A nanobody against a DUF3768 domain-containing protein

The starting design was a nanobody that sat with all three CDR loops on its target, a bacterial DUF3768 domain-containing protein, mostly against strand residues.

Target sequence: MGVAGRVFQTAGINALPWQVQSKIRERVETFDQFTPDNDPYGEHDFGSFEVNDVGKVFWKIDYYDKQLERGSEDPSDPAQTTRVLTIMLAEEH

Starting nanobody: QVQLQESGGGLVQAGGSLRLSCAASGSTFIDMDIDWDRQAPGKQRELVATIGFIGGINYADSVKGRFTISRDNAKNTVYLQMNSLKPEDTAVYYCNALVLRRSNSIRRYWGQGTQVTVSS

In silico complex, binder last:
Amino acid sequence: MGVAGRVFQTAGINALPWQVQSKIRERVETFDQFTPDNDPYGEHDFGSFEVNDVGKVFWKIDYYDKQLERGSEDPSDPAQTTRVLTIMLAEEH
Amino acid sequence: QVQLQESGGGLVQAGGSLRLSCAASGSTFIDMDIDWDRQAPGKQRELVATIGFIGGINYADSVKGRFTISRDNAKNTVYLQMNSLKPEDTAVYYCNALVLRRSNSIRRYWGQGTQVTVSS
């Protein structure tokens, strides 16, 4: 788990067919190539996109400490930061 | 709440093997990542292995090729197979779960730990 860290999906996302989940992750990963090198301050909040037959999907990136107990003291420093990507349905936001 | 129960620790001679188990229980529908950490006397706790629902499997460099993490979702149990054990592997091993809450934040739950002692 390099600089991408951890990926979580909400119950609504997990209930979708596997192929749909894979498509959603692929679209998120296309936008989710932020690294400490190219986005050192972790200023991204949310993103969204529409998925046929599902509706709007939201995603967010949070920057936690290495222990995943609280926010990172310095999101630009990968030695003390774990990136957490969360993918959710709009109604789960 | 998530509750975690480790088992499988003990005393083993160098070169031996142990399998640790981490049984998770709870009524949440949110999937979890399971980590194994260890802490040797006088040292900081270190991540040993991770197994994620989406994120796959990762190992610390010090255990690659010797340890294998696996998951039985039907039993809600994660295993750490430890082969070719060395005295340096002596530590308390903790399983811990990372869970996505309804607030879309991450919460960590810890087991109580199980002692692994590798004699030379």

The structures were computed, and every binding outcome is a prediction from a modelled interface, not a measurement. Numbering runs sequentially along each chain rather than by an antibody scheme.

In CDR3, Leu98, Leu100 and Ile106 gathered around target Phe8. Asn104 hydrogen-bonded with target Lys60 and Glu92, while Arg108 bonded to the backbone of target Gln67 and lay near the like-charged target Arg6. In CDR1, Asp33 and Asp35 formed salt bridges with that arginine, and Asp31 hydrogen-bonded to target Asn14. Ile54 of CDR2 rested on target Val7 and Gln9.

1. Relative to the starting design, G55A with L98F was predicted to disfavor complex formation. Ala55 added only a glancing contact with target Gly5, Arg6 and Val7. Phe98 kept the leucine's contacts with target Phe8 and Leu68 and also reached target Arg6. These added contacts did not explain the decline.

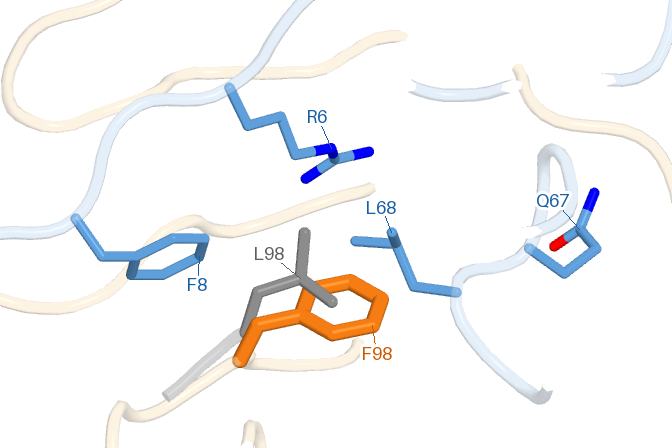
L98F beside target Arg6, Phe8, Gln67 and Leu68, with the old side chain gray, the new one orange and target residues blue. Here and below, any dashes link polar atoms that lie close in one sampled model; the text goes by what most predictions agree on, which may be fewer bonds.

2. D31L with L100Q was computed to be strongly unfavorable for binding. The mutant could not be placed reliably. Leucine could not keep Asp31's hydrogen bond to target Asn14, and glutamine put a polar amide where Leu100 had covered target Phe8, Thr10 and Thr86. Either might have been responsible.

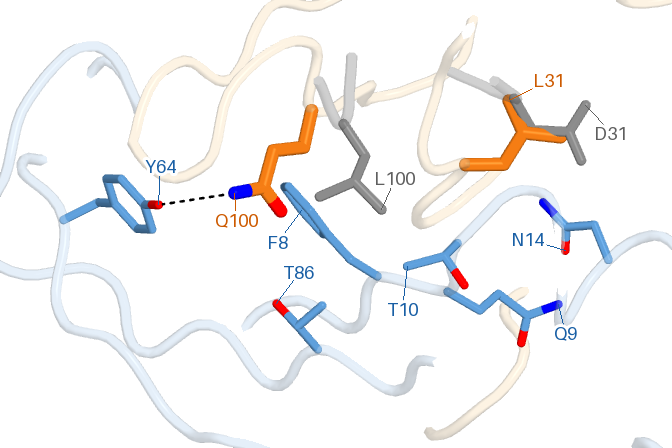
L100Q and D31L with target Phe8, Thr10, Asn14 and Thr86.

3. For the F53Y and S105A mutant, predicted affinity stayed about level. Tyr53 settled against target Asn14, which the phenylalanine had only grazed, while binder position 105 made no lasting contact either way. Binder Asn104 lost its bond to the backbone of target Glu92, perhaps offsetting the gain. Neither change was kept.

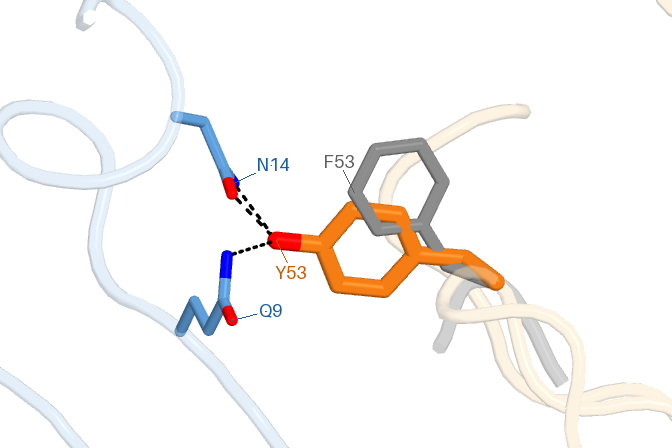
F53Y with target Gln9 and Asn14.

4. With D31L and I106M, modelled binding appeared greatly diminished, and no dependable pose emerged. Binder position 31 again lost its polar group, and flexible methionine replaced the branched isoleucine lying against target Phe8, Tyr64 and Val84. Both D31L mutants had fared badly, but neither isolated that change.

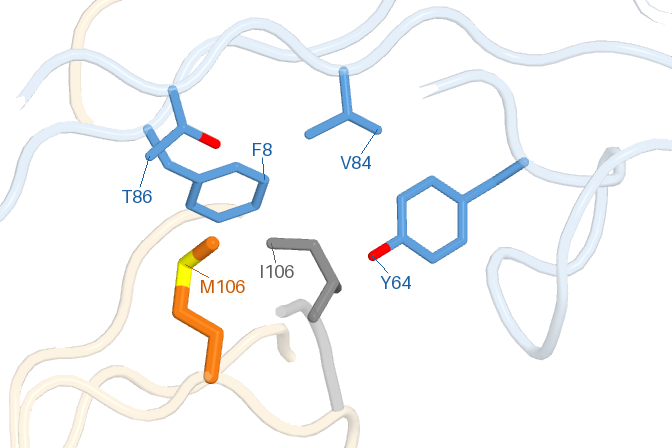
I106M laid onto the earlier pose, with target Phe8, Tyr64, Val84 and Thr86.

5. D35F with G55R sent predicted affinity sharply down. The binding geometry was uncertain, but the pair removed a salt bridge to target Arg6 and introduced a positive charge near it, plausibly a poor electrostatic match.

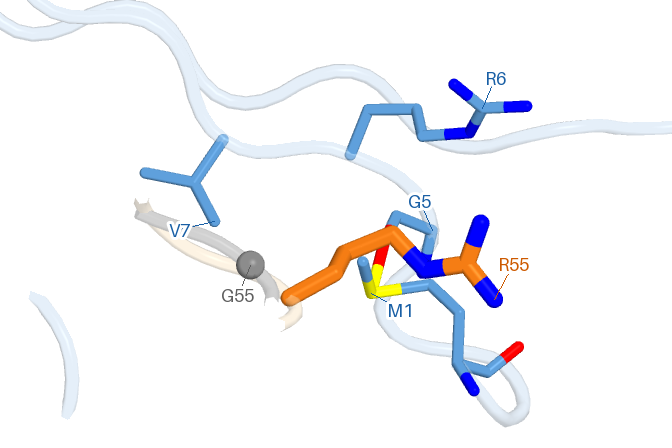
G55R laid onto the earlier pose, with target Met1, Gly5, Arg6 and Val7.

6. Relative to the running best, still the starting design, L98Y with I106F was predicted to strongly disfavor complex formation. No convincing complex was found. Two aromatic rings replaced aliphatic side chains around target Phe8 and may have overcrowded that surface.

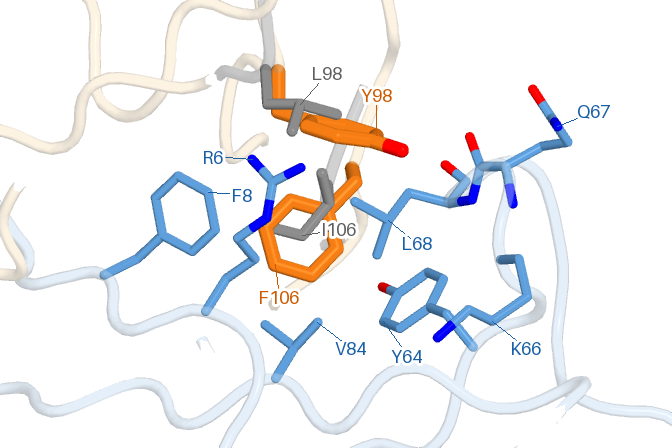
I106F and L98Y laid onto the earlier pose, with target Phe8, Tyr64, Leu68 and Val84.

7. D31N with G52S was favorable for predicted binding, and the mutant became the running best. Asn31 kept the hydrogen bond to target Asn14 and also nestled against it; Ser52, like the glycine, made no steady contact. The nanobody shifted, bringing its Ile30 onto target Trp18, while its Phe53 took over target Val7 and Gln9 from its Ile54. Binder Asp33 drew away from target Phe8. The neutral amide or the new seating may have helped, but neither change could be credited alone.

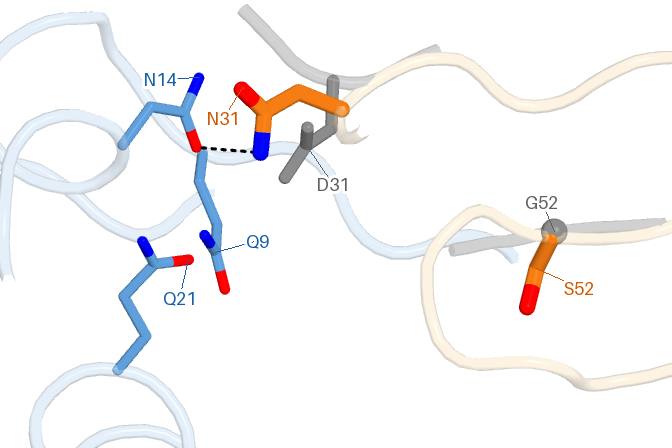
D31N and G52S with target Gln9, Asn14 and Gln21, the old binder laid onto the new pose.

8. For the I54Q and R108T mutant, expected affinity fell steeply. Ile54 had leaned on target Arg25, which glutamine only brushed. The short Thr108 removed the like charge near target Arg6 but gave up the hydrogen bond to the backbone of target Gln67. Binder Ile30, Asn31 and Phe53 also lost packing, and renewed contacts from binder Leu100 and Asn104 apparently could not compensate.

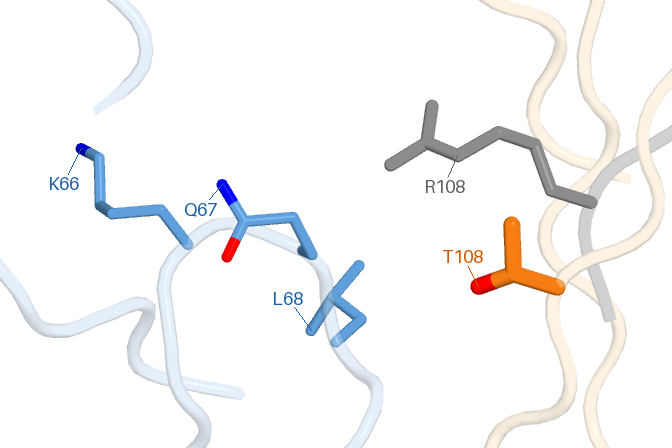
R108T with target Lys66, Gln67 and Leu68.

9. With F53Y and I106W, computed binding appeared much weaker. Phe53 had lain against target Val7, Gln9, Trp18 and Arg25; tyrosine instead hydrogen-bonded to target Asn14, and binder Asn31 lost its own bond there. Trp106 kept the isoleucine's partners and added target Leu68. Despite new contacts from binder Ile54 and Asn104, binder Ile30 left target Trp18 and binder Leu98 left target Arg6, suggesting that the larger side chains disturbed the overall fit.

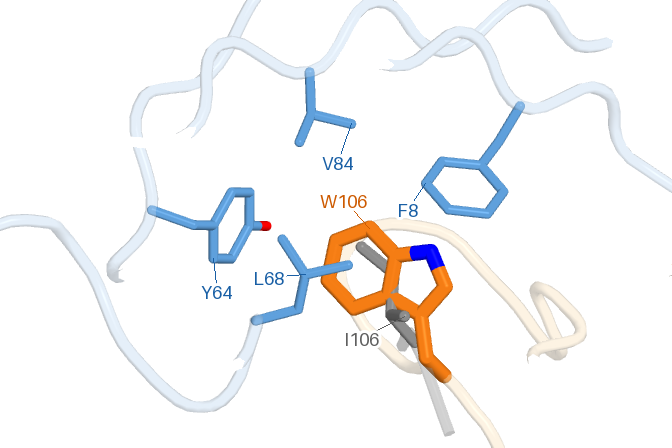
I106W with target Phe8, Tyr64, Leu68 and Val84.

10. T50A with I106A brought predicted affinity far down and left the pose unresolved. Thr50 had only skimmed target Arg6, whereas Ile106 had covered target Phe8, Tyr64 and Val84. Losing that hydrophobic bulk was the likelier cause, though it was not tested separately.

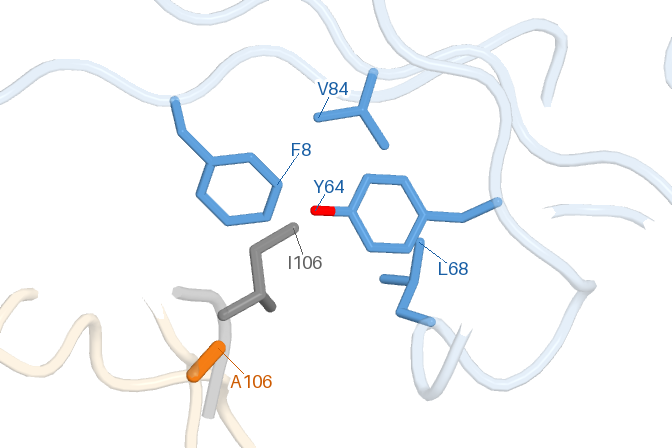
I106A laid onto the earlier pose, with target Phe8, Tyr64, Leu68 and Val84.

11. Relative to the running best, I30H with V99I seemed to leave modelled complex formation unaffected. His30 lay on target Trp18 as isoleucine had, and binder position 99 stayed at the fringe of target Phe8. Both changes looked tolerated, but neither was carried forward.

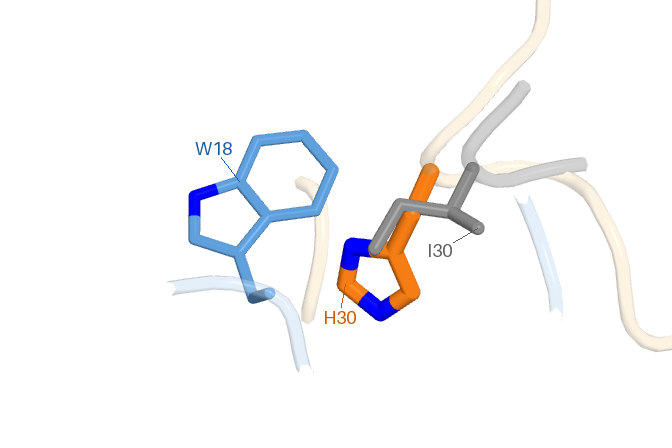
I30H with target Trp18.

12. L98R was highly unfavorable for predicted binding. Leucine had fitted against target Arg6, Phe8 and Leu68, and the mutant had no reliable placement. Arginine probably brought charge into a largely hydrophobic contact while repelling target Arg6.

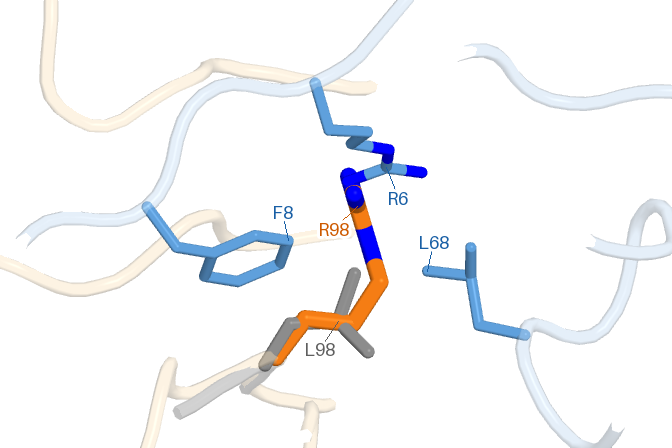
L98R laid onto the earlier pose, with target Arg6, Phe8 and Leu68.

13. For the N104D mutant, predicted affinity rose, making it the running best. Asn104 had by then only grazed target Thr10, Met88 and Glu92, and aspartate made similarly faint contact with target Tyr64. The benefit was probably indirect: neighboring binder Ser103 now met target Met88 and hydrogen-bonded to the backbone of target Glu92.

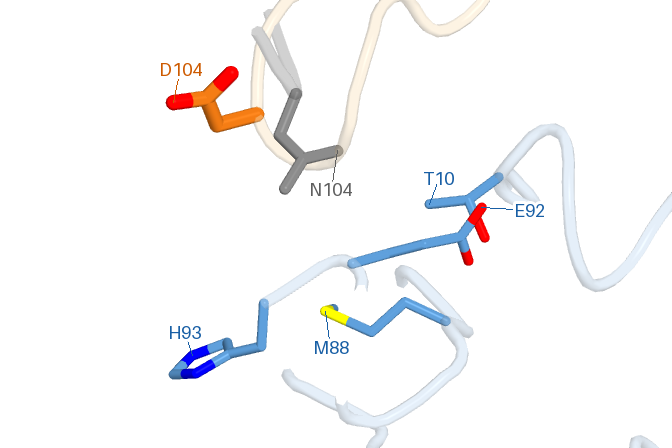
N104D with target Thr10, Met88, Glu92 and His93.

14. With N31R and I54K, modelled binding appeared severely reduced, with no trustworthy pose. Asn31 had hydrogen-bonded to target Asn14 and Gln21, where arginine may have been too long. Lysine put a positive charge where Ile54 had rested on target Arg25, possibly causing repulsion.

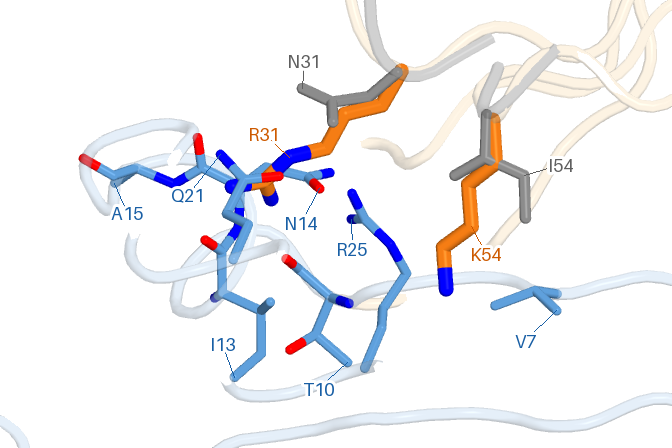
N31R and I54K laid onto the earlier pose, with target Asn14, Gln21 and Arg25.

15. D35N drove computed affinity sharply down. The salt bridge to target Arg6 dwindled to a marginal contact. Because asparagine is nearly the same size as aspartate, the negative charge was most likely what mattered.

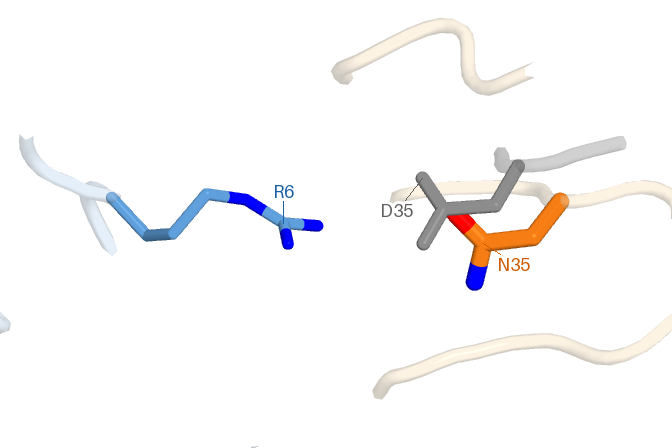
D35N with target Arg6.

16. Relative to the running best, I30K with D104L was predicted to favor complex formation, and both changes were kept. Lys30 gave up the isoleucine's contact with target Trp18, which binder Ile54 took over as the pose shifted. Leu104 traded a light touch on target Tyr64 for equally light ones on target Thr10, Met88 and Glu92. Binder Asn31, Phe53 and Ser103 lost contacts with target Gln21, Arg25 and Met88, respectively, so the contacts did not readily explain the gain.

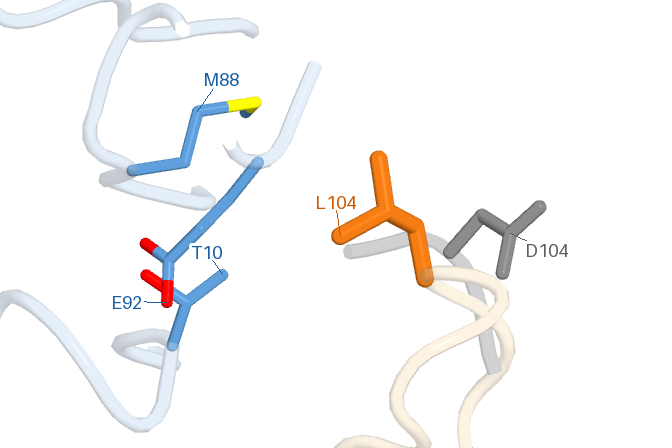
D104L with target Thr10, Met88 and Glu92.

Mutant 16 was the best overall, differing from the start by I30K, D31N, G52S and N104L. It was predicted to bind far better than the starting design, through a confidently modelled interface.

Final nanobody: QVQLQESGGGLVQAGGSLRLSCAASGSTFKNMDIDWDRQAPGKQRELVATISFIGGINYADSVKGRFTISRDNAKNTVYLQMNSLKPEDTAVYYCNALVLRRSLSIRRYWGQGTQVTVSS

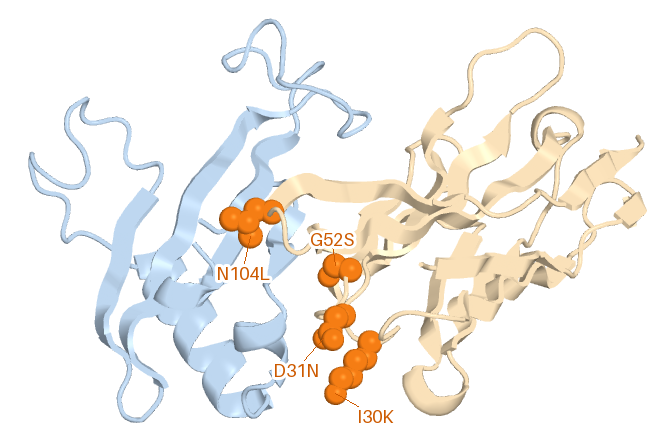
The whole final complex, with the target pale blue, the binder pale orange and side chains that differ from the start as orange spheres.

The predictions favored a binder with aliphatic side chains, Leu98, Leu100 and Ile106, around target Phe8, and acids at positions 33 and 35 facing target Arg6. The case for a negative charge was clearest at binder position 35. Around this core they favored a small neutral amide at 31 against target Asn14, hydrophobic Phe53 and Ile54 across target Val7, Gln9, Trp18 and Arg25, and Arg108 reaching the backbone of target Gln67, although those preferences rested on paired changes. Binder positions 30 and 104 accepted varied chemistry and looked the most open to exploration.

The predictions argued most directly against neutralizing binder Asp35 or placing arginine at 98. Paired changes also cautioned against aromatics at 98, a polar side chain at 100 or 54, leucine or arginine at 31, and replacing Ile106 with anything much smaller, bulkier or more flexible.